# Side-chain swaps in a minibinder against the M6_Spy0838 MPN domain

The target was the MPN domain of UPF0758 protein M6_Spy0838 from Streptococcus pyogenes serotype M6.

Target sequence: SVLTSVQVAEKMMAALGDKKQEHLVVLYLDNQNRIIEEKTIFIGTVRRSLAEPREILYYACKNMATSLIVIHNHPSGNIEPSSNDYCFTEKIKRSCEDLGIICLDHIIVSYKDYYSFREKSTL

Starting binder: MPPTLVEFRKLAAAIIKEGGDDEQALRDAKLVLRAAGIIPSEDPEADAEEIRRMYREHKAERRRRARQ

Structure prediction before any mutation:
């Protein structure tokens, strides 16, 4: 079963959209595209460089994930990616590829909307 | 996932968690996964030889720490 960006975004808008702080959450999937683990990597304004690809990929290897989806919320409601969001996305994409893990998407959510890097052909 | 692939993934996870330098830890994990055939390799024999050296060093380090 293949998860669409819309399905993931709707789920995560419900879970994170009203949070007052940024949450970065990773969904880990097996080779049948089932979600096998959900990890909150950080909460707050911690820079993405501090939430290093190292931690995200540790859990991918530990949990035997073959793919993952990264989600974070913007409490402001503005779903447009920052320059830091673009840099982070590229770094995660490359690190995943290096370890044979597929980064399926990076999704930014708010209380009312979402942005998917995959839908915009950036992934 | 086949049992041998699980063991290689566990080794990669341990390297990622325990490695000192961030870039080195990811490079070592990549080497392990290449040697296991999980990701493509240009020279699998060379990769396997390098992983055996790295693994011996890792075991030696654990033994030194356990004695201290």
């Amino acid at each position: 079963s293949v998860l669409t960006s819309v399905q993931v975004a709707e789920k995560m808008m419900a879970a994170l959209g009203d949070k007052k702080q940024e949450h970065l959450v990773v969904l880990y999937l097996d080779n049948q595209n089932r979600i096998i683990e959900e990890k909150t990597i950080f909460i707050g304004t911690v820079r993405r460089s501090l939430a290093e690809p190292r931690e995200i990929l540790y859990y991918a290897c530990k949990n035997m994930a073959t793919s993952l989806i990264v989600i974070h919320n913007h409490p402001s409601g503005n779903i447009e990616p920052s320059s830091n969001d673009y840099c982070f996305t590229e770094k995660i994409k490359r690190s995943c590829e290096d370890l044979g893990i597929i980064c399926l998407d990076h999704i930014i959510v708010s209380y009312k909307d979402y942005y998917s890097f995959r839908e915009k052909s950036t992934l | 996932m086949p049992p041998t692939l699980v063991e290689f993934r566990k080794l990669a996870a341990a390297i990622i968690k325990e490695g000192g330098d961030d870039e080195q830890a990811l490079r070592d994990a990549k080497l392990v996964l290449r040697a296991a055939g999980i990701i493509p390799s240009e020279d699998p024999e060379a990769d396997a030889e390098e992983i055996r050296r790295m693994y011996r060093e890792h075991k030696a380090e654990r033994r030194r720490r356990a004695r201290q």

None of these binders was made or assayed, so every structure and binding outcome is a prediction.

## Design 1

Swapping binder arginine 9 to asparagine was predicted to be unfavorable for binding. In the first helix, Arg9 had rested against target Cys61 and Met64 and hydrogen-bonded to the backbone of target Ala65. The variant could not be placed reliably; the short, polar asparagine may have failed to replace those contacts. The starting binder remained the running best.

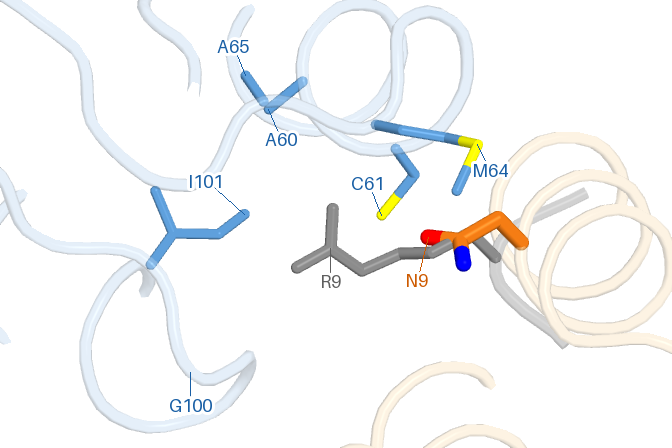
Arginine 9 to asparagine near target Cys61, Met64 and Ala65, with the old side chain gray, the new one orange and target residues blue. In every panel, a dashed line is a polar contact in that particular model; the text counts only contacts that most of the models share.

## Design 2

Predicted binding by the variant with lysine 10 to tryptophan, alanine 29 to methionine, lysine 30 to phenylalanine and isoleucine 39 to arginine trailed that of the running best. Binder Lys10 had contacted target Met64, and Lys30, in the second helix, had formed a salt bridge with target Asp98. Binder Ala29 and Ile39 had grazed target Leu99. No dependable binding mode emerged. Losing the salt bridge or crowding the surface around Leu99 could have contributed, and all four swaps were dropped.

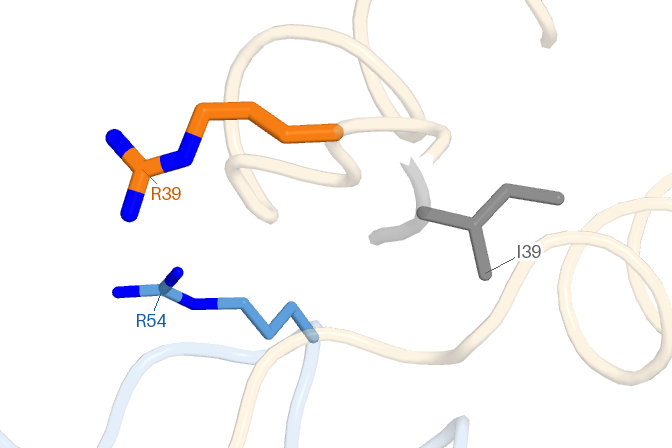
Isoleucine 39 to arginine near target Arg54, with the old binder overlaid on the new pose.

## Design 3

The swaps were arginine 9 to leucine, leucine 26 to valine, lysine 30 to histidine and isoleucine 39 to threonine. The binder's predicted hold on the target was looser. Its placement was uncertain, but leucine could not supply Arg9's side-chain hydrogen bond, and a mostly neutral histidine would pair poorly with target Asp98. Binder Leu26 and Ile39 had made only glancing contacts. No swap was isolated, and none was kept.

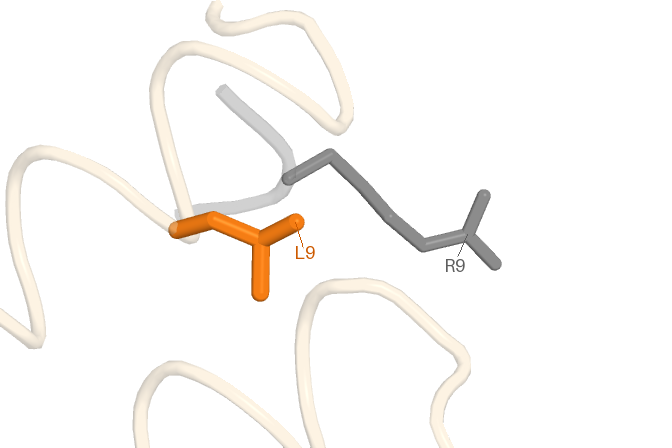
Arginine 9 to leucine, with the old binder overlaid on the new pose.

## Design 4

Computationally, the binder carrying isoleucine 16 to tryptophan bound less favorably than the running best. Ile16, in the first helix, had lain against target Arg54 and Tyr58, with a backbone hydrogen bond to Arg54. The variant had no convincing placement, perhaps because the bulky indole did not fit there. Ile16 was retained.

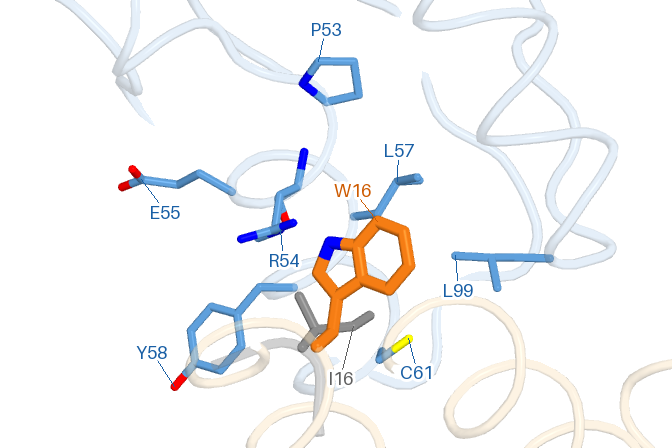
Isoleucine 16 to tryptophan near target Arg54, Leu57 and Tyr58.

## Design 5

Swapping proline 2 to lysine, valine 6 to glutamate, arginine 9 to histidine and aspartate 22 to leucine was predicted to be highly favorable. In the second helix, binder Asp22 had formed a salt bridge with target Arg54 but sat near the like-charged target Glu52. Leu22 instead nestled against target Pro53 and Arg54, and binder Leu26 gained contact with target Leu57. Binder Glu6 and His9 still met target Met64, although position 9 lost its hydrogen bond and its contact with target Cys61. Lys2 had no stable partner.

Trading charge repulsion for nonpolar packing at position 22 was a plausible cause, though that swap was not examined alone. This design became the running best.

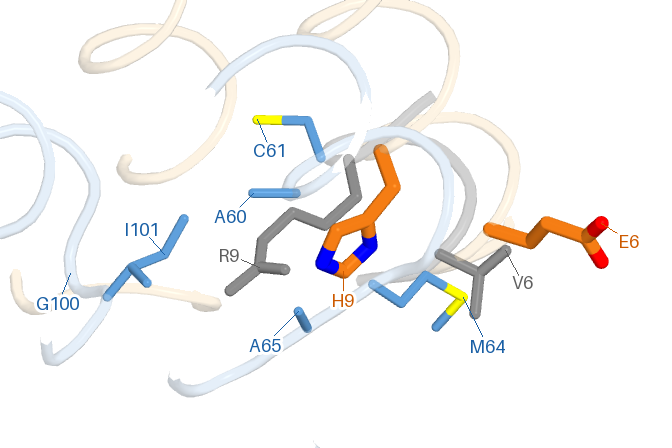
Arginine 9 to histidine and valine 6 to glutamate near target Cys61, Met64 and Ala65.

## Design 6

Modelled binding by the variant with phenylalanine 8 to leucine, glycine 19 to alanine and glutamate 42 to proline slightly surpassed that of the running best. Ala19, in the loop after the first helix, preserved the backbone hydrogen bond to target Arg54, while positions 8 and 42 made no lasting target contact. Binder Leu26 reached target Ser95 and Asp98, and binder Lys30 reached target Leu99. Binder Glu6 and Ala13 lost target Met64 and Cys61, respectively. These mixed shifts identified no single cause. All three swaps were carried forward.

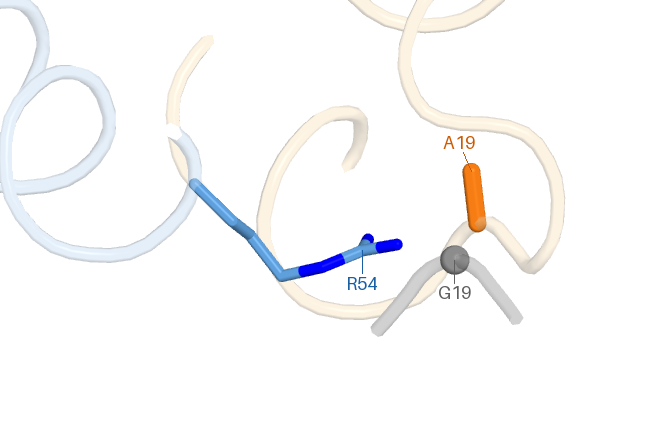
Glycine 19 to alanine beside target Arg54.

## Design 7

The swaps were leucine 11 to phenylalanine, isoleucine 51 to arginine, histidine 58 to phenylalanine and arginine 63 to glutamate. The predicted hold on the target was tighter. None of these positions, in the first and third helices, engaged the target before or after. Elsewhere, binder Ala13 replaced Ala12 against target Cys61, binder Lys30 replaced Leu26 against target Asp98, and binder Ile39 replaced Lys30 against target Leu99. The benefit may therefore have been indirect, through the seating of the helices. This design became the running best.

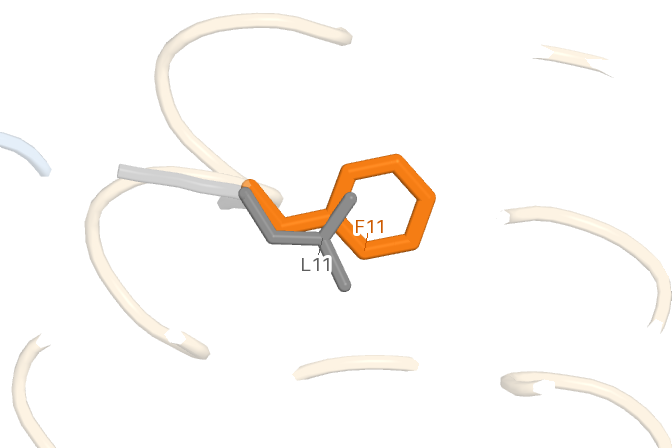
Leucine 11 to phenylalanine, with no target residue near enough to draw.

## Design 8

Computationally, the binder carrying glutamate 6 to valine, histidine 9 to tyrosine, leucine 22 to aspartate and leucine 26 to aspartate bound far less favorably than the running best. Binder Glu6 had brushed target Met64, and binder His9 had met target Cys61 and Met64. The two leucines had covered target Arg54, Leu57 and Leu99. No reliable complex was obtained, but placing carboxylates on this largely nonpolar patch, near target Glu52 and Asp98, was probably costly. The swaps were discarded.

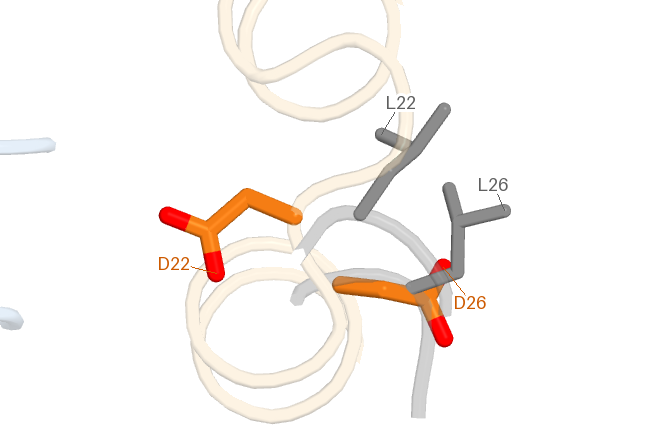
Leucine 26 to aspartate and leucine 22 to aspartate, with the old binder overlaid on the new pose.

## Design 9

Swapping leucine 5 to glutamate, alanine 19 to isoleucine, glutamate 45 to glycine and methionine 54 to leucine was predicted to be highly unfavorable. Binder Leu5 had leaned on target Met64, and the Ala19 backbone had bonded to target Arg54; binder positions 45 and 54 had no regular target partner. The new arrangement was uncertain. A charge beside Met64, a branched residue in the loop or a helix-weakening glycine could each have hurt. The running best stood.

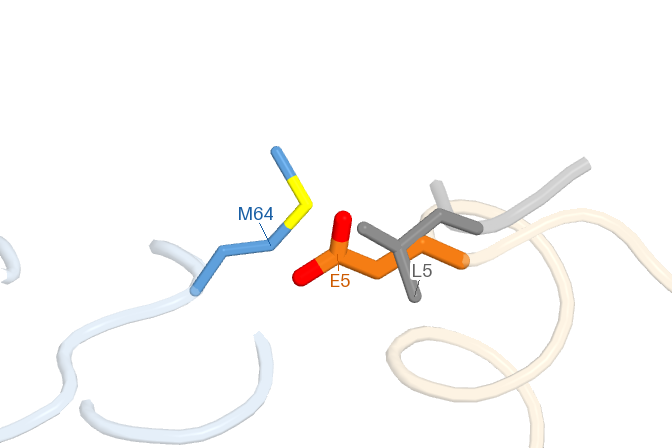
Leucine 5 to glutamate beside target Met64.

## Design 10

The swaps were leucine 5 to proline, alanine 19 to aspartate and lysine 30 to arginine. The computed hold on the target was looser. Binder Pro5 only skimmed target Met64, and Asp19 lost the backbone bond to target Arg54. Binder Arg30 hydrogen-bonded to the backbone of target Asp98, where lysine had packed. A new backbone bond from binder Glu18 to Arg54 and contact between binder Leu22 and target Pro53 apparently did not compensate. Nothing was carried forward.

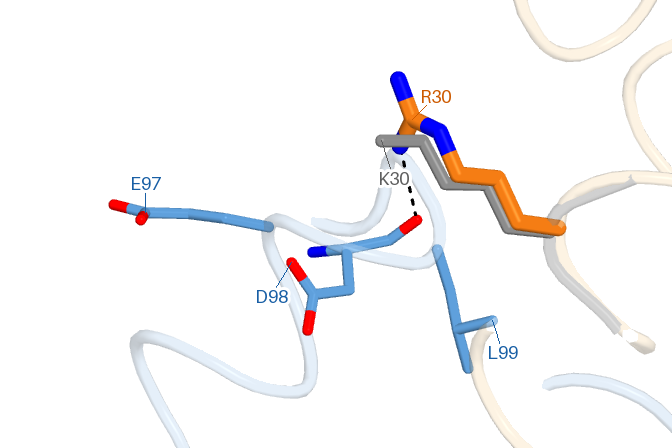
Lysine 30 to arginine near target Glu97, Asp98 and Leu99.

## Design 11

The single swap was lysine 30 to leucine, and the predicted hold on the target was much looser. Binder Lys30 had lain against target Asp98, whereas the variant found no trustworthy placement. A long, positively charged side chain probably suited that acidic edge better than leucine did in this binder. Lys30 was retained.

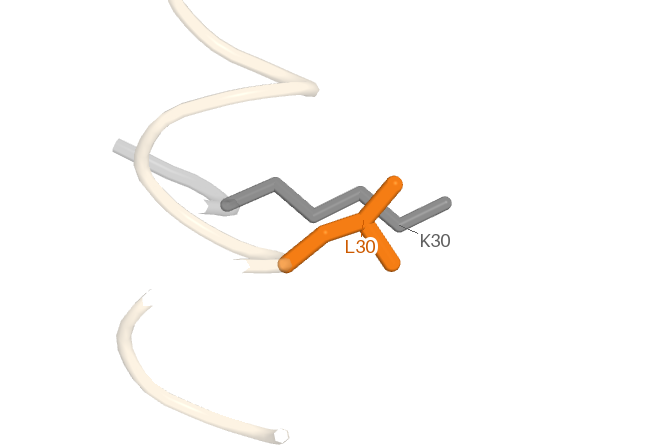
Lysine 30 to leucine, with the old binder overlaid on the new pose.

## Design 12

Computationally, the binder carrying methionine 54 to leucine bound slightly more favorably than the running best. Neither side chain at this third-helix position engaged the target, so contacts did not explain the gain. The result suggested that the loss in design 9 had arisen from its other swaps. Leu54 was carried forward.

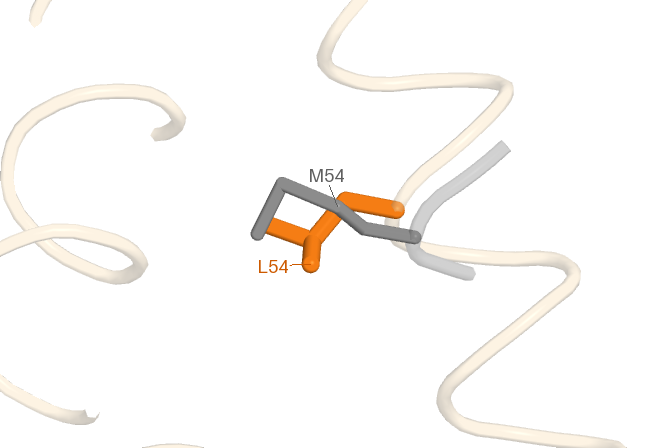
Methionine 54 to leucine, with no target residue near enough to draw.

## Design 13

Swapping histidine 9 to leucine, alanine 19 to tryptophan, lysine 30 to valine and leucine 33 to valine had essentially no predicted effect on binding. Binder Leu9 still met target Met64, Val30 contacted target Asp98 and Leu99, and Val33 stayed against Leu99. Trp19 lost the backbone bond to target Arg54, but binder Lys17 and Asp21 formed their own. Binder Glu23 gained a salt bridge with target Lys91, while binder Leu26 left target Leu57 and Leu99, and binder Ile39 also left Leu99.

Gains and losses seemingly cancelled, and in this combination position 30 did not require a charge. The running best was unchanged.

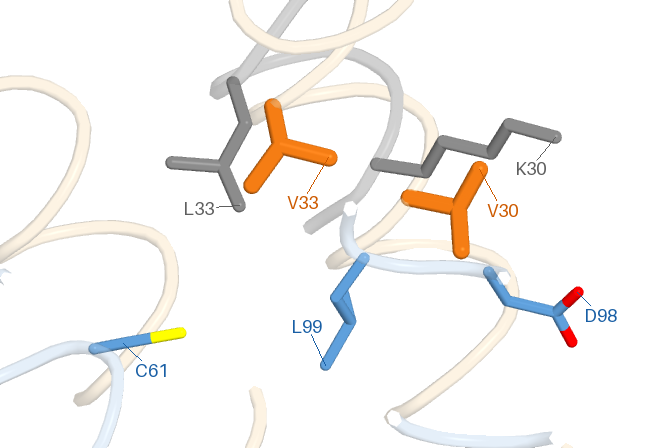
Lysine 30 to valine and leucine 33 to valine near target Cys61, Asp98 and Leu99.

## Design 14

Predicted binding by the variant with glutamate 6 to methionine, alanine 13 to valine, leucine 22 to phenylalanine and isoleucine 39 to methionine resembled that of the running best. Binder Phe22 kept target Pro53 and Arg54 and added Leu57 and Ser95. Val13 preserved alanine's contacts, and binder His9 gained hydrogen bonds to the target backbone at Cys61 and Lys62. However, binder positions 5 and 6 left target Met64, binder Ile16 stopped packing against target Arg54 and Leu57, and Met39 only grazed target Leu99. The trade appeared even, and the swaps were not kept.

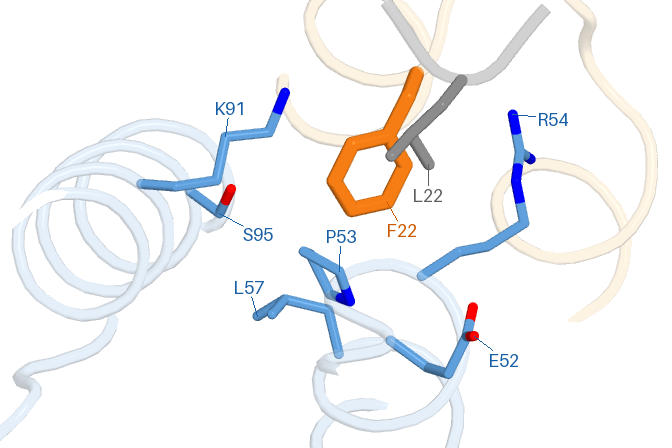
Leucine 22 to phenylalanine near target Pro53, Arg54, Leu57 and Ser95.

## Overall best and target preferences

Design 12 was the overall best, combining its own swap with those of designs 5, 6 and 7. It was predicted to bind far better than the starting binder, with a confidently modelled interface.

Final binder: MKPTLEELHKFAAAIIKEAGDLEQALRDAKLVLRAAGIIPSPDPEADAEERRRLYREFKAERERRARQ

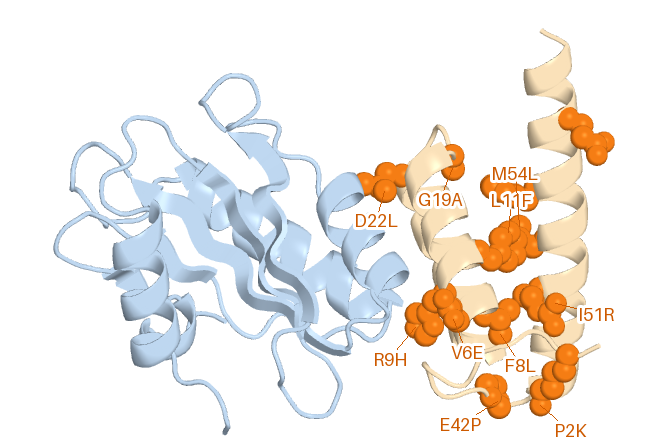
The final complex, with the target pale blue, the binder pale orange and side chains that differ from the start as orange spheres.

The predictions favored a largely nonpolar face on two binder helices. On the first, Leu5, Glu6 and His9 surrounded target Met64, the small Ala12 and Ala13 fitted against target Cys61, and Ala13, Ile16 and Lys17 covered target Tyr58. The backbones of binder Ile16, Ala19 and Gly20 hydrogen-bonded to target Arg54. On the second helix, leucines at 22, 26 and 33, helped by loop residue Ile39, covered target Pro53, Arg54, Leu57 and Leu99, with binder Lys30 beside target Asp98.

Single swaps argued against asparagine at binder position 9, tryptophan at 16 and leucine at 30. Combined swaps argued, less certainly, against acidic residues at 5, 19, 22 and 26. Extra contacts brought no predicted advantage when established packing was given up in designs 13 and 14.